# Mutating a nanobody against UPF0235 protein THC_0056

The target was UPF0235 protein THC_0056 from Thermodesulfobacteriota: MLLKVKVKPSSGRDEILVFKEPDYMEISLRAKPENNEANLALCKFLARVFEKSVDAIKIIQGKTSKRKVLSIEGLTEAELKERFSR

The starting binder was this nanobody, numbered sequentially along its chain: QVQLVESGGGLVQAGGSLRLSCAASGNIKDDYDMGWYRQTPGSQRELVATIEIRGGRSAGNTNYVDSVKGRFTISGDNAKNTVYLQMSSLKPEDTAVYYCNLLGEEKGSDILYLYWGQGTQVTVSS

Predicted structure:
């Protein structure tokens, strides 16, 4: 599936700040948002959260931007809704 | 509120060229990203090219899928809120419906939206 992500800087921890159905998240990362380390940190964080391989998560749009589109293999909108909606 | 209109598709012989256009209209903030994707029947949409639009400038960071590098060029014209995909050295495997998209925030909102155009058919005959 495609997931829209807005990345925000954090001094504390990596976390999901906001989920809006069906496919939008705001995510804070301790890594600086302007470099490849931040992109790798984002993919590693989401792989842990979604229980997917890092290779299943790719930034397909916005690699140098706080606004990103990620392709996530093996994830569905239904799974996102079940885990993160209230 | 944001609309994307693609144009420029059609039938072309292998080795030929086409230029796709995507005109954006609506209530979008000045910083956004645009891209071109393509899809064949029975497959998922695949990325072709992206361009970052910053502060009303048409030149920004671009990205391409490996299979089109050196053949396709994405560019922007901020005066017209339009993004182009110049396609050269076209191959039959480039045959697909081409979609433009826009990733951005609406004025008055921090929410990120992904907008899609209706698509334009590109057919490359051998």
């Amino acid at each position: 599936m495609l997931l829209k992500v807005k990345v925000k800087p954090s001094s504390g921890r990596d976390e999901i700040l906001v989920f809006k159905e069906p496919d939008y998240m705001e995510i804070s990362l301790r890594a600086k948002p302007e470099n490849n380390e931040a992109n790798l940190a984002l993919c590693k964080f989401l792989a842990r959260v979604f229980e997917k391989s890092v290779d299943a998560i790719k930034i397909i749009q916005g690699k140098t931007s706080k606004r990103k589109v990620l392709s996530i293999e093996g994830l569905t909108e239904a799974e996102l809704k079940e885990r993160f909606s209230r | 509120q944001v609309q994307l209109v693609e144009s420029g598709g059609g039938l072309v012989q292998a080795g030929g060229s086409l230029r796709l256009s995507c005109a954006a209209s609506g209530n979008i903030k000045d910083d956004y990203d645009m891209g071109w994707y393509r899809q064949t029947p029975g497959s998922q949409r695949e990325l072709v090219a992206t361009i970052e639009i910053r502060g009303g400038r048409s030149a920004g960071n671009t990205n391409y899928v490996d299979s089109v590098k050196g053949r396709f060029t994405i560019s922007g014209d901020n005066a017209k809120n339009t993004v182009y995909l110049q396609m050269s050295s076209l191959k039959p495997e480039d045959t697909a419906v081409y979609y433009c998209n826009l990733l951005g925030e609406e004025k008055g909102s921090d929410i990120l939206y992904l907008y899609w155009g209706q698509g334009t058919q590109v057919t490359v005959s051998s």

All structures and changes in binding reported here were predicted by computation, not measured.

1. With R54G/L103F/L112Q, the binder was predicted to bind less strongly than the starting design. Its Arg54, in CDR2, had hydrogen-bonded to target Ser65 while sitting near the like charge of target Arg67. In CDR3, Leu103 had rested against the target's Lys4, Arg67, Lys68 and Val69, and Leu112 against its Tyr24 and Arg67. The variant could not be placed reliably, and no single mutation could be blamed.

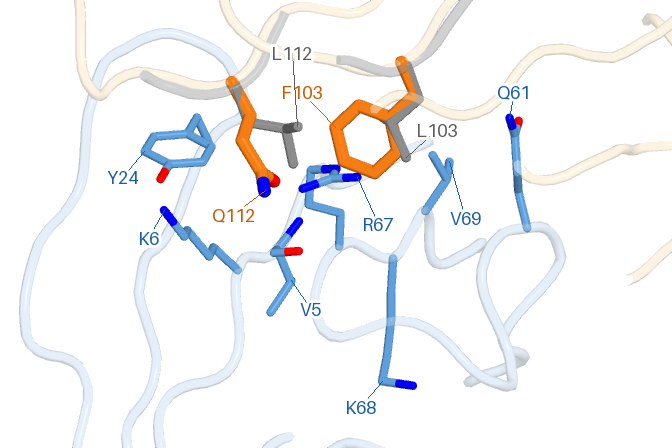
L103F and L112Q near target Tyr24, Arg67, Lys68 and Val69, with old side chains in gray, new ones in orange and target residues in blue. Here and below, any dashes link polar atoms that lie close in one sampled model; the text counts only contacts that most of the models share.

2. The L103Q variant was expected to leave the binder less able to bind, and it had no dependable pose. Lysine and arginine carry their charges at the ends of long hydrocarbon stems, so the target's Lys4, Arg67 and Lys68 could join Val69 in offering leucine a greasy surface. Glutamine's polar amide probably suited that surface poorly.

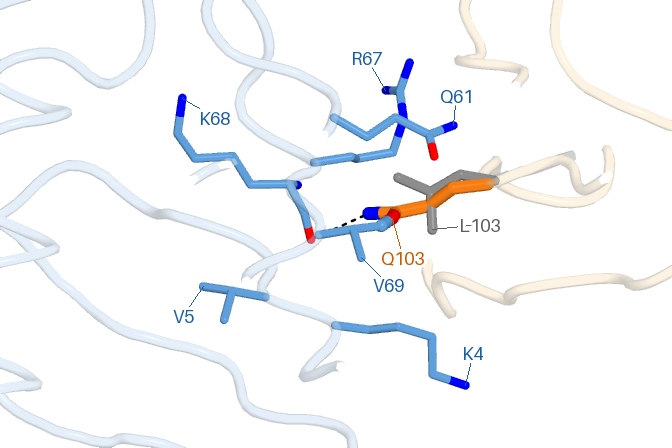
L103Q with target Lys4, Arg67, Lys68 and Val69.

3. Variant T50G came out as roughly affinity-preserving in the prediction. The binder's Thr50, in CDR2, had leaned on target Gln61, whereas glycine made no lasting contact. Elsewhere, binder Leu112 replaced Leu114 against target Lys4, Asp110 lost its backbone hydrogen bond to target Lys6, and Arg54 no longer sat close to target Arg67. The threonine seemed dispensable, but removing it brought no gain, so it stayed.

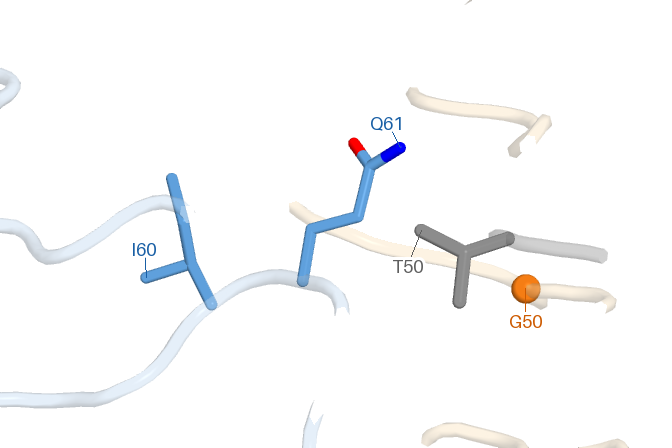
T50G beside target Ile60 and Gln61.

4. For D31S/Y32W/D110N, the takeaway was that predicted binding held steady. The binder's CDR1 positions 31 and 32 only grazed target Arg67, before and after. In CDR3, Asp110 had made a backbone hydrogen bond to target Lys6, while asparagine just brushed Lys6 and Tyr24. That bond looked nonessential, although the mutations could have offset one another. None was kept.

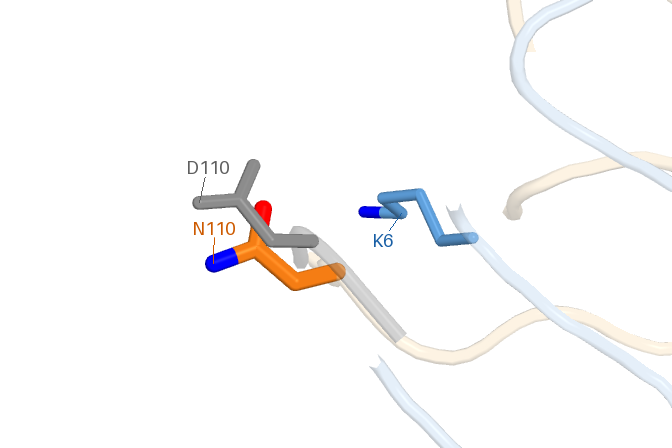
D110N next to target Lys6.

5. Given D33Y, the binder was predicted to hold the target less strongly. Its Asp33, in CDR1, had been in only faint contact with the target's Gln61, Gly62, Ser65 and Arg67, yet the tyrosine variant found no convincing pose. A residue can contribute little and still have little room around it, and the large ring may have crowded this stretch of the target.

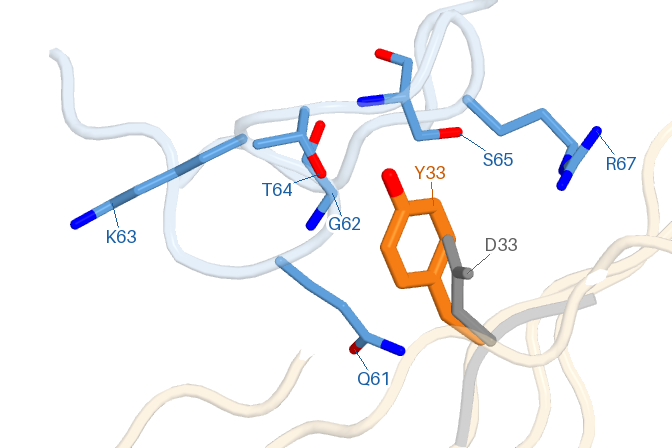
D33Y laid onto the earlier design's pose, near target Gln61, Gly62, Ser65 and Arg67.

6. The D31N/E105T/L112M variant was modelled as less able to bind, with its position on the target uncertain. Binder Asp31 had hardly touched target Arg67, but Glu105 in CDR3 had formed a salt bridge with target Lys6, and Leu112 had lain against target Tyr24 and Arg67. Neutral threonine cannot form a salt bridge, which was a plausible cause, though this candidate did not isolate it.

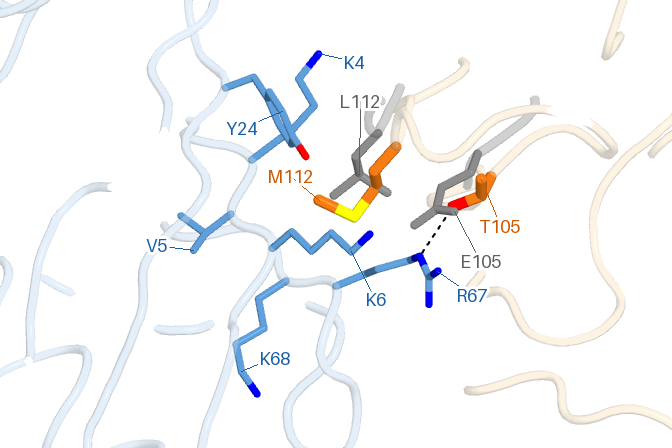
L112M and E105T with target Lys6, Tyr24 and Arg67.

7. Variant L103E was computed to be affinity-lowering and yielded no trustworthy pose. A negative charge might seem a natural partner for the target's Lys4, Arg67 and Lys68. But leucine had been packing against these residues and Val69, and a carboxylate is costly to pull out of water unless it meets a positive group at the right geometry. The site appeared to favor nonpolar contact over charge pairing.

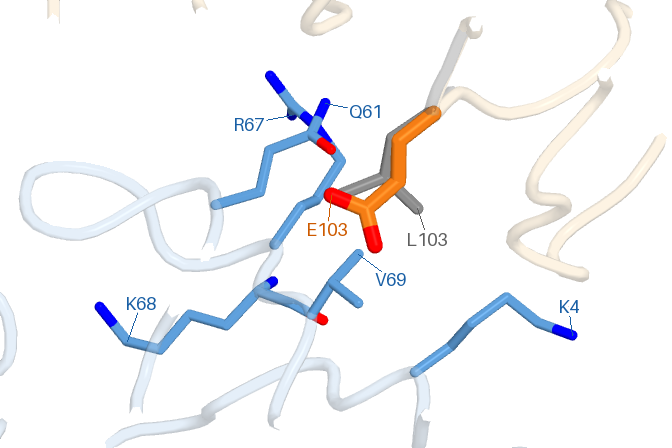
L103E laid onto the earlier design's pose, among target Lys4, Arg67, Lys68 and Val69.

8. The takeaway for L114A was that predicted binding deteriorated. The binder's Leu114, in CDR3, had covered target Lys4 and Val69, both also touched by binder Leu103. With alanine there, the complex was no longer confidently modelled. A lone methyl group probably left too much of this shared patch unfilled.

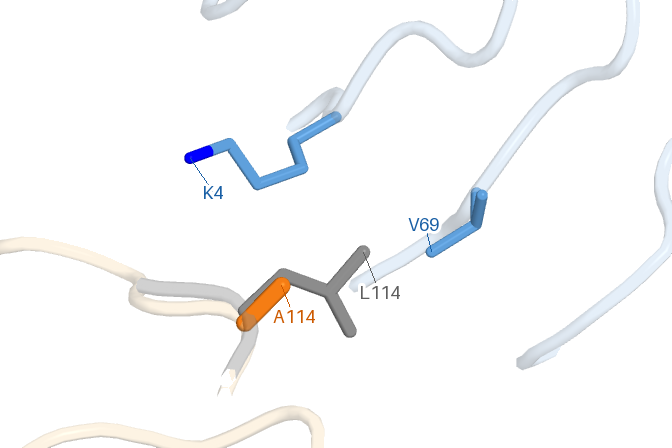
L114A facing target Lys4 and Val69.

9. With I111F, the binder was expected to bind about as strongly as before. Its Ile111, in CDR3, had packed against target Lys20, and phenylalanine kept that contact while also reaching target Tyr24. Binder Leu112 gained a backbone hydrogen bond to target Lys4, and Asp110 lost its own to target Lys6. The extra contact produced no net benefit, so isoleucine remained.

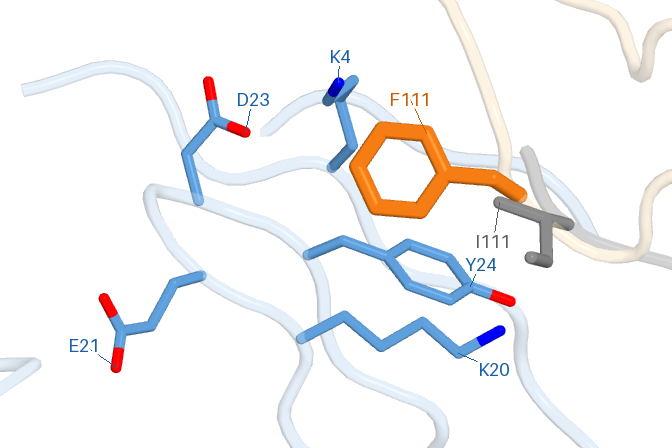
I111F near target Lys4, Lys20 and Tyr24.

10. The D33P/N101F/L103Y variant was predicted to leave the binder less able to bind, and no reliable pose emerged. Proline constrained the backbone where binder Asp33 had skimmed the target. Phenylalanine removed the amide that Asn101, in CDR3, had used to hydrogen-bond to target Gln61. Tyrosine brought a ring and a hydroxyl to the patch Leu103 had covered. Their separate effects could not be untangled.

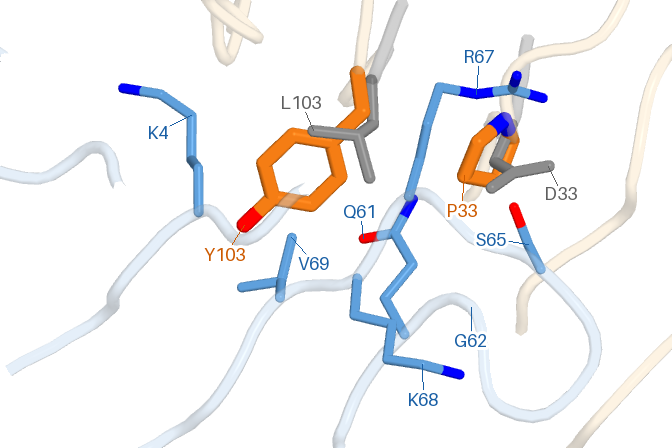
L103Y and D33P laid onto the earlier design's pose, with target Lys4, Gln61, Gly62, Arg67 and Val69.

11. Variant N101K was modelled as affinity-lowering, without a settled place on the target. The binder's Asn101 had been hydrogen-bonded to target Gln61, as had its framework residue Tyr37. Lysine can donate hydrogen bonds too, but it is longer and brings positive charge to a face already rich in lysine and arginine. The compact, neutral amide was probably the better fit.

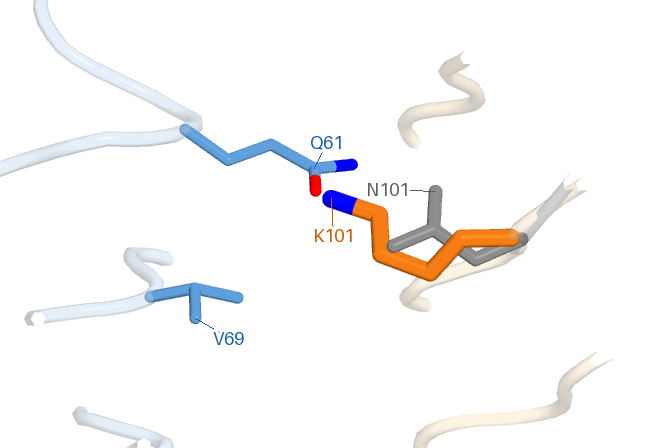
N101K laid onto the earlier design's pose, beside target Gln61 and Val69.

12. For E105K, the computed verdict was that binding deteriorated, and the pose became uncertain. Binder Glu105 had paired with target Lys6, so reversing its charge likely turned an attraction into a repulsion. This fitted the suspicion about E105T in candidate 6, though lysine did more than simply remove the negative charge.

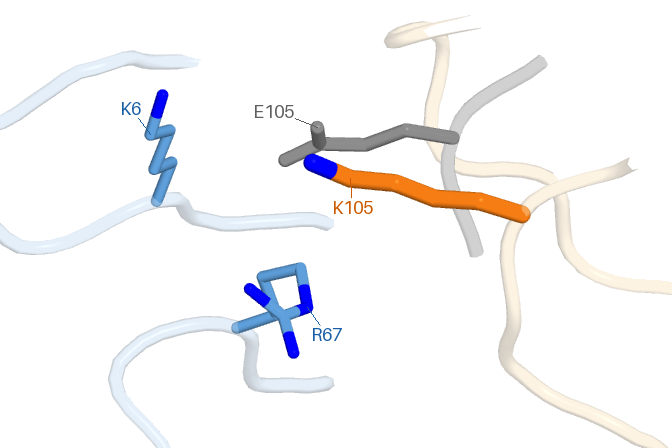
E105K with target Lys6 and Arg67.

13. Carrying L103S, the binder was predicted to bind less strongly and could not be positioned with confidence. Small, polar serine could hardly replace leucine across the target's Lys4, Arg67, Lys68 and Val69. Together with the glutamine and glutamate results, this suggested that binder position 103 needed a substantial hydrophobic side chain.

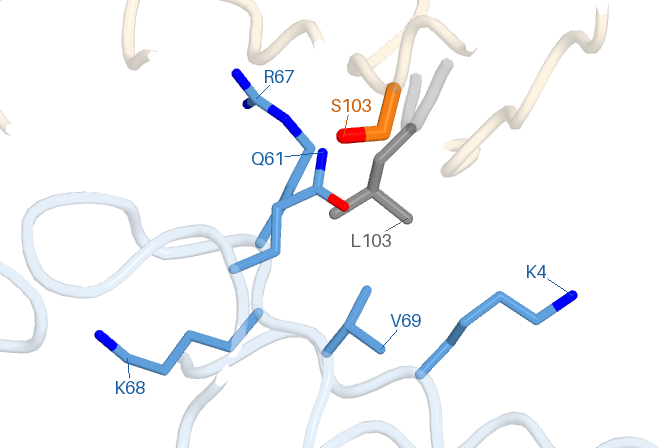
L103S among target Lys4, Arg67, Lys68 and Val69.

14. The E105D variant was expected to leave the binder just about as able to bind. Aspartate is one methylene shorter than glutamate, yet it kept the salt bridge with target Lys6, whose flexible side chain could presumably adjust. Charge seemed to matter more than reach here. The starting design remained the running best.

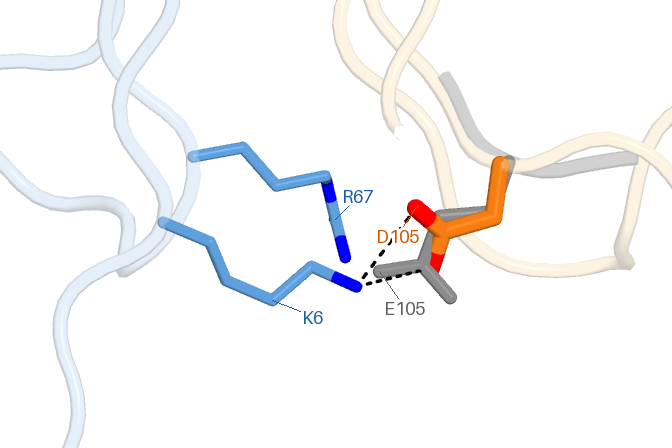
E105D with target Lys6 and Arg67.

15. Variant M34S/L103F/L112S was predicted to be affinity-enhancing and became the running best. Binder Phe103 kept leucine's contacts with target Lys4, Arg67, Lys68 and Val69 and added a backbone hydrogen bond to Arg67. Ser112 still touched target Arg67 but gave up leucine's contact with Tyr24. CDR1 position 34 only brushed target Gln61 as either methionine or serine, while the unchanged Asp31 gained a salt bridge with target Arg67. A flat ring could plausibly spread well over the lysine and arginine stems. However, L103F had also been in the weaker candidate 1, so the gain could be credited only to the combination.

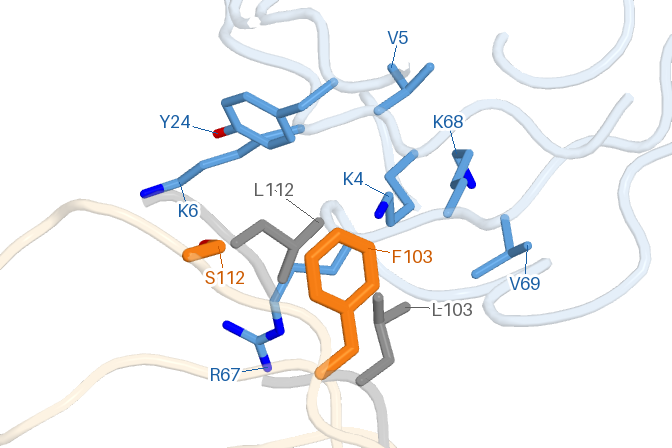
L103F and L112S with target Lys4, Tyr24, Arg67, Lys68 and Val69.

16. The takeaway for D33T, added to that running best, was that predicted binding improved greatly, and it was carried forward. By this stage binder Asp33 had a hydrogen bond to target Ser65 and a salt bridge with Arg67. Threonine traded these for hydrogen bonds to target Gln61, including a backbone one, and nestled against Gln61, Gly62 and Arg67. Its hydroxyl and methyl apparently offered both polar and nonpolar contact without the bulk of the tyrosine tried earlier. Nearby, binder Glu52 settled against target Gly62, and Arg54 was no longer close to target Arg67. Phe103 picked up target Val5 and Tyr24 while losing Val69 and its backbone bond to Arg67. A close fit seemed to be worth more here than a salt bridge.

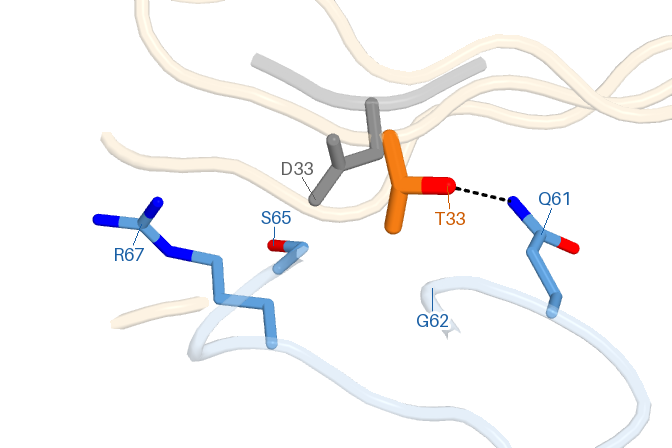
D33T beside target Gln61, Gly62, Ser65 and Arg67.

17. With E52D added, the binder was predicted to bind more strongly still, giving a new running best. Its Glu52, in CDR2, had hydrogen-bonded to target Thr64 and to the backbone of Gly62 and Lys63, while touching Gly62 and Ser65. Aspartate kept the Thr64 bond, shifted the backbone bonds to Lys63 and Thr64, and packed against Thr64 as well. Binder Thr33 now bonded to the Gly62 backbone, and Arg54 came to rest on target Glu34. The shorter, less flexible acid probably sat more snugly against this target loop.

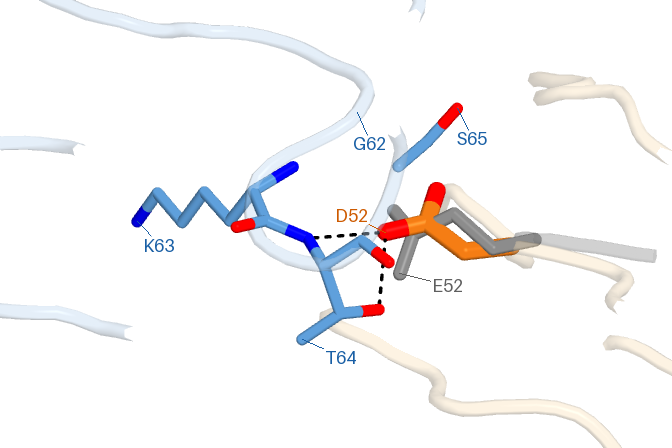
E52D against target Gly62, Lys63, Thr64 and Ser65.

18. The G35Y variant was modelled as far less able to bind than the running best, had no credible pose, and was dropped. Binder Gly35, in CDR1, had only grazed target Gln61. But that glutamine was already surrounded by the binder's Thr33, Tyr37, Thr50 and Asn101, so a tyrosine ring probably had nowhere to go.

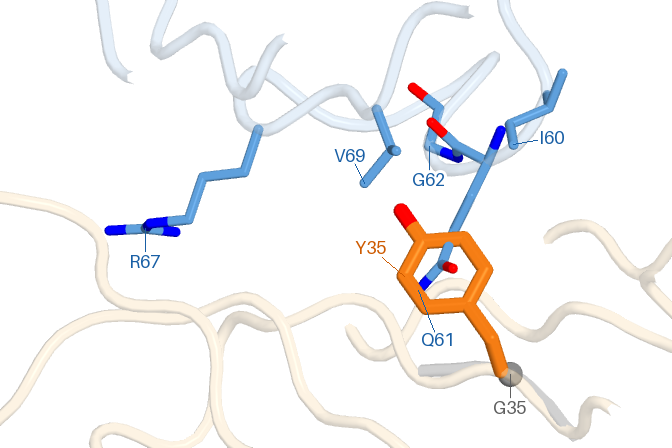
G35Y laid onto the earlier design's pose, near target Ile60, Gln61, Gly62, Arg67 and Val69.

The best design overall was candidate 17, carrying D33T/M34S/E52D/L103F/L112S. It had a confidently modelled interface and was predicted to bind far better than the start.

Its sequence was: QVQLVESGGGLVQAGGSLRLSCAASGNIKDDYTSGWYRQTPGSQRELVATIDIRGGRSAGNTNYVDSVKGRFTISGDNAKNTVYLQMSSLKPEDTAVYYCNLFGEEKGSDISYLYWGQGTQVTVSS

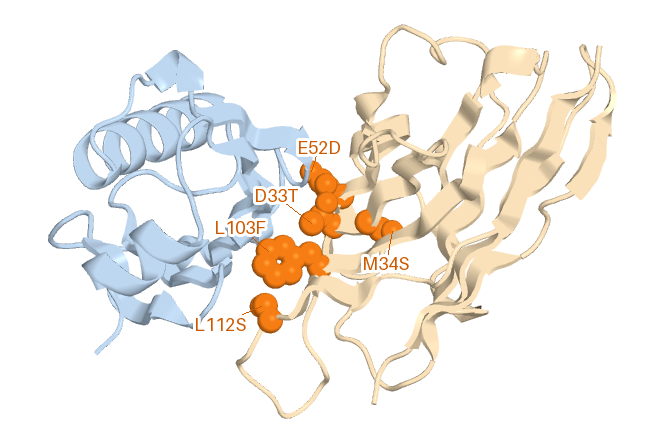
The whole final complex, with the target in pale blue, the binder in pale orange and side chains that differ from the start as orange spheres.

On the target's strands around Lys4, Arg67 and Lys68, the predictions favored hydrophobic cover ringed by acidic partners. That meant leucine or, in the right company, phenylalanine at binder position 103, with Leu114 alongside. It also meant an acid of either length at 105 for target Lys6. Binder Asp31 paired with target Lys66 and Arg67 in the final model, though its contribution was never isolated.

Around target Gln61 and the Gly62 to Ser65 loop, the predictions favored compact hydrogen-bonding side chains on the binder: Thr33, Asp52 and Asn101, with glycine leaving room at 35. Binder positions 50 and 111 tolerated the changes tried. The mutations to avoid were polar or charged residues at 103, a cut to alanine at 114, lysine at 101 or 105, and a bulky ring like tyrosine's at 33 or 35.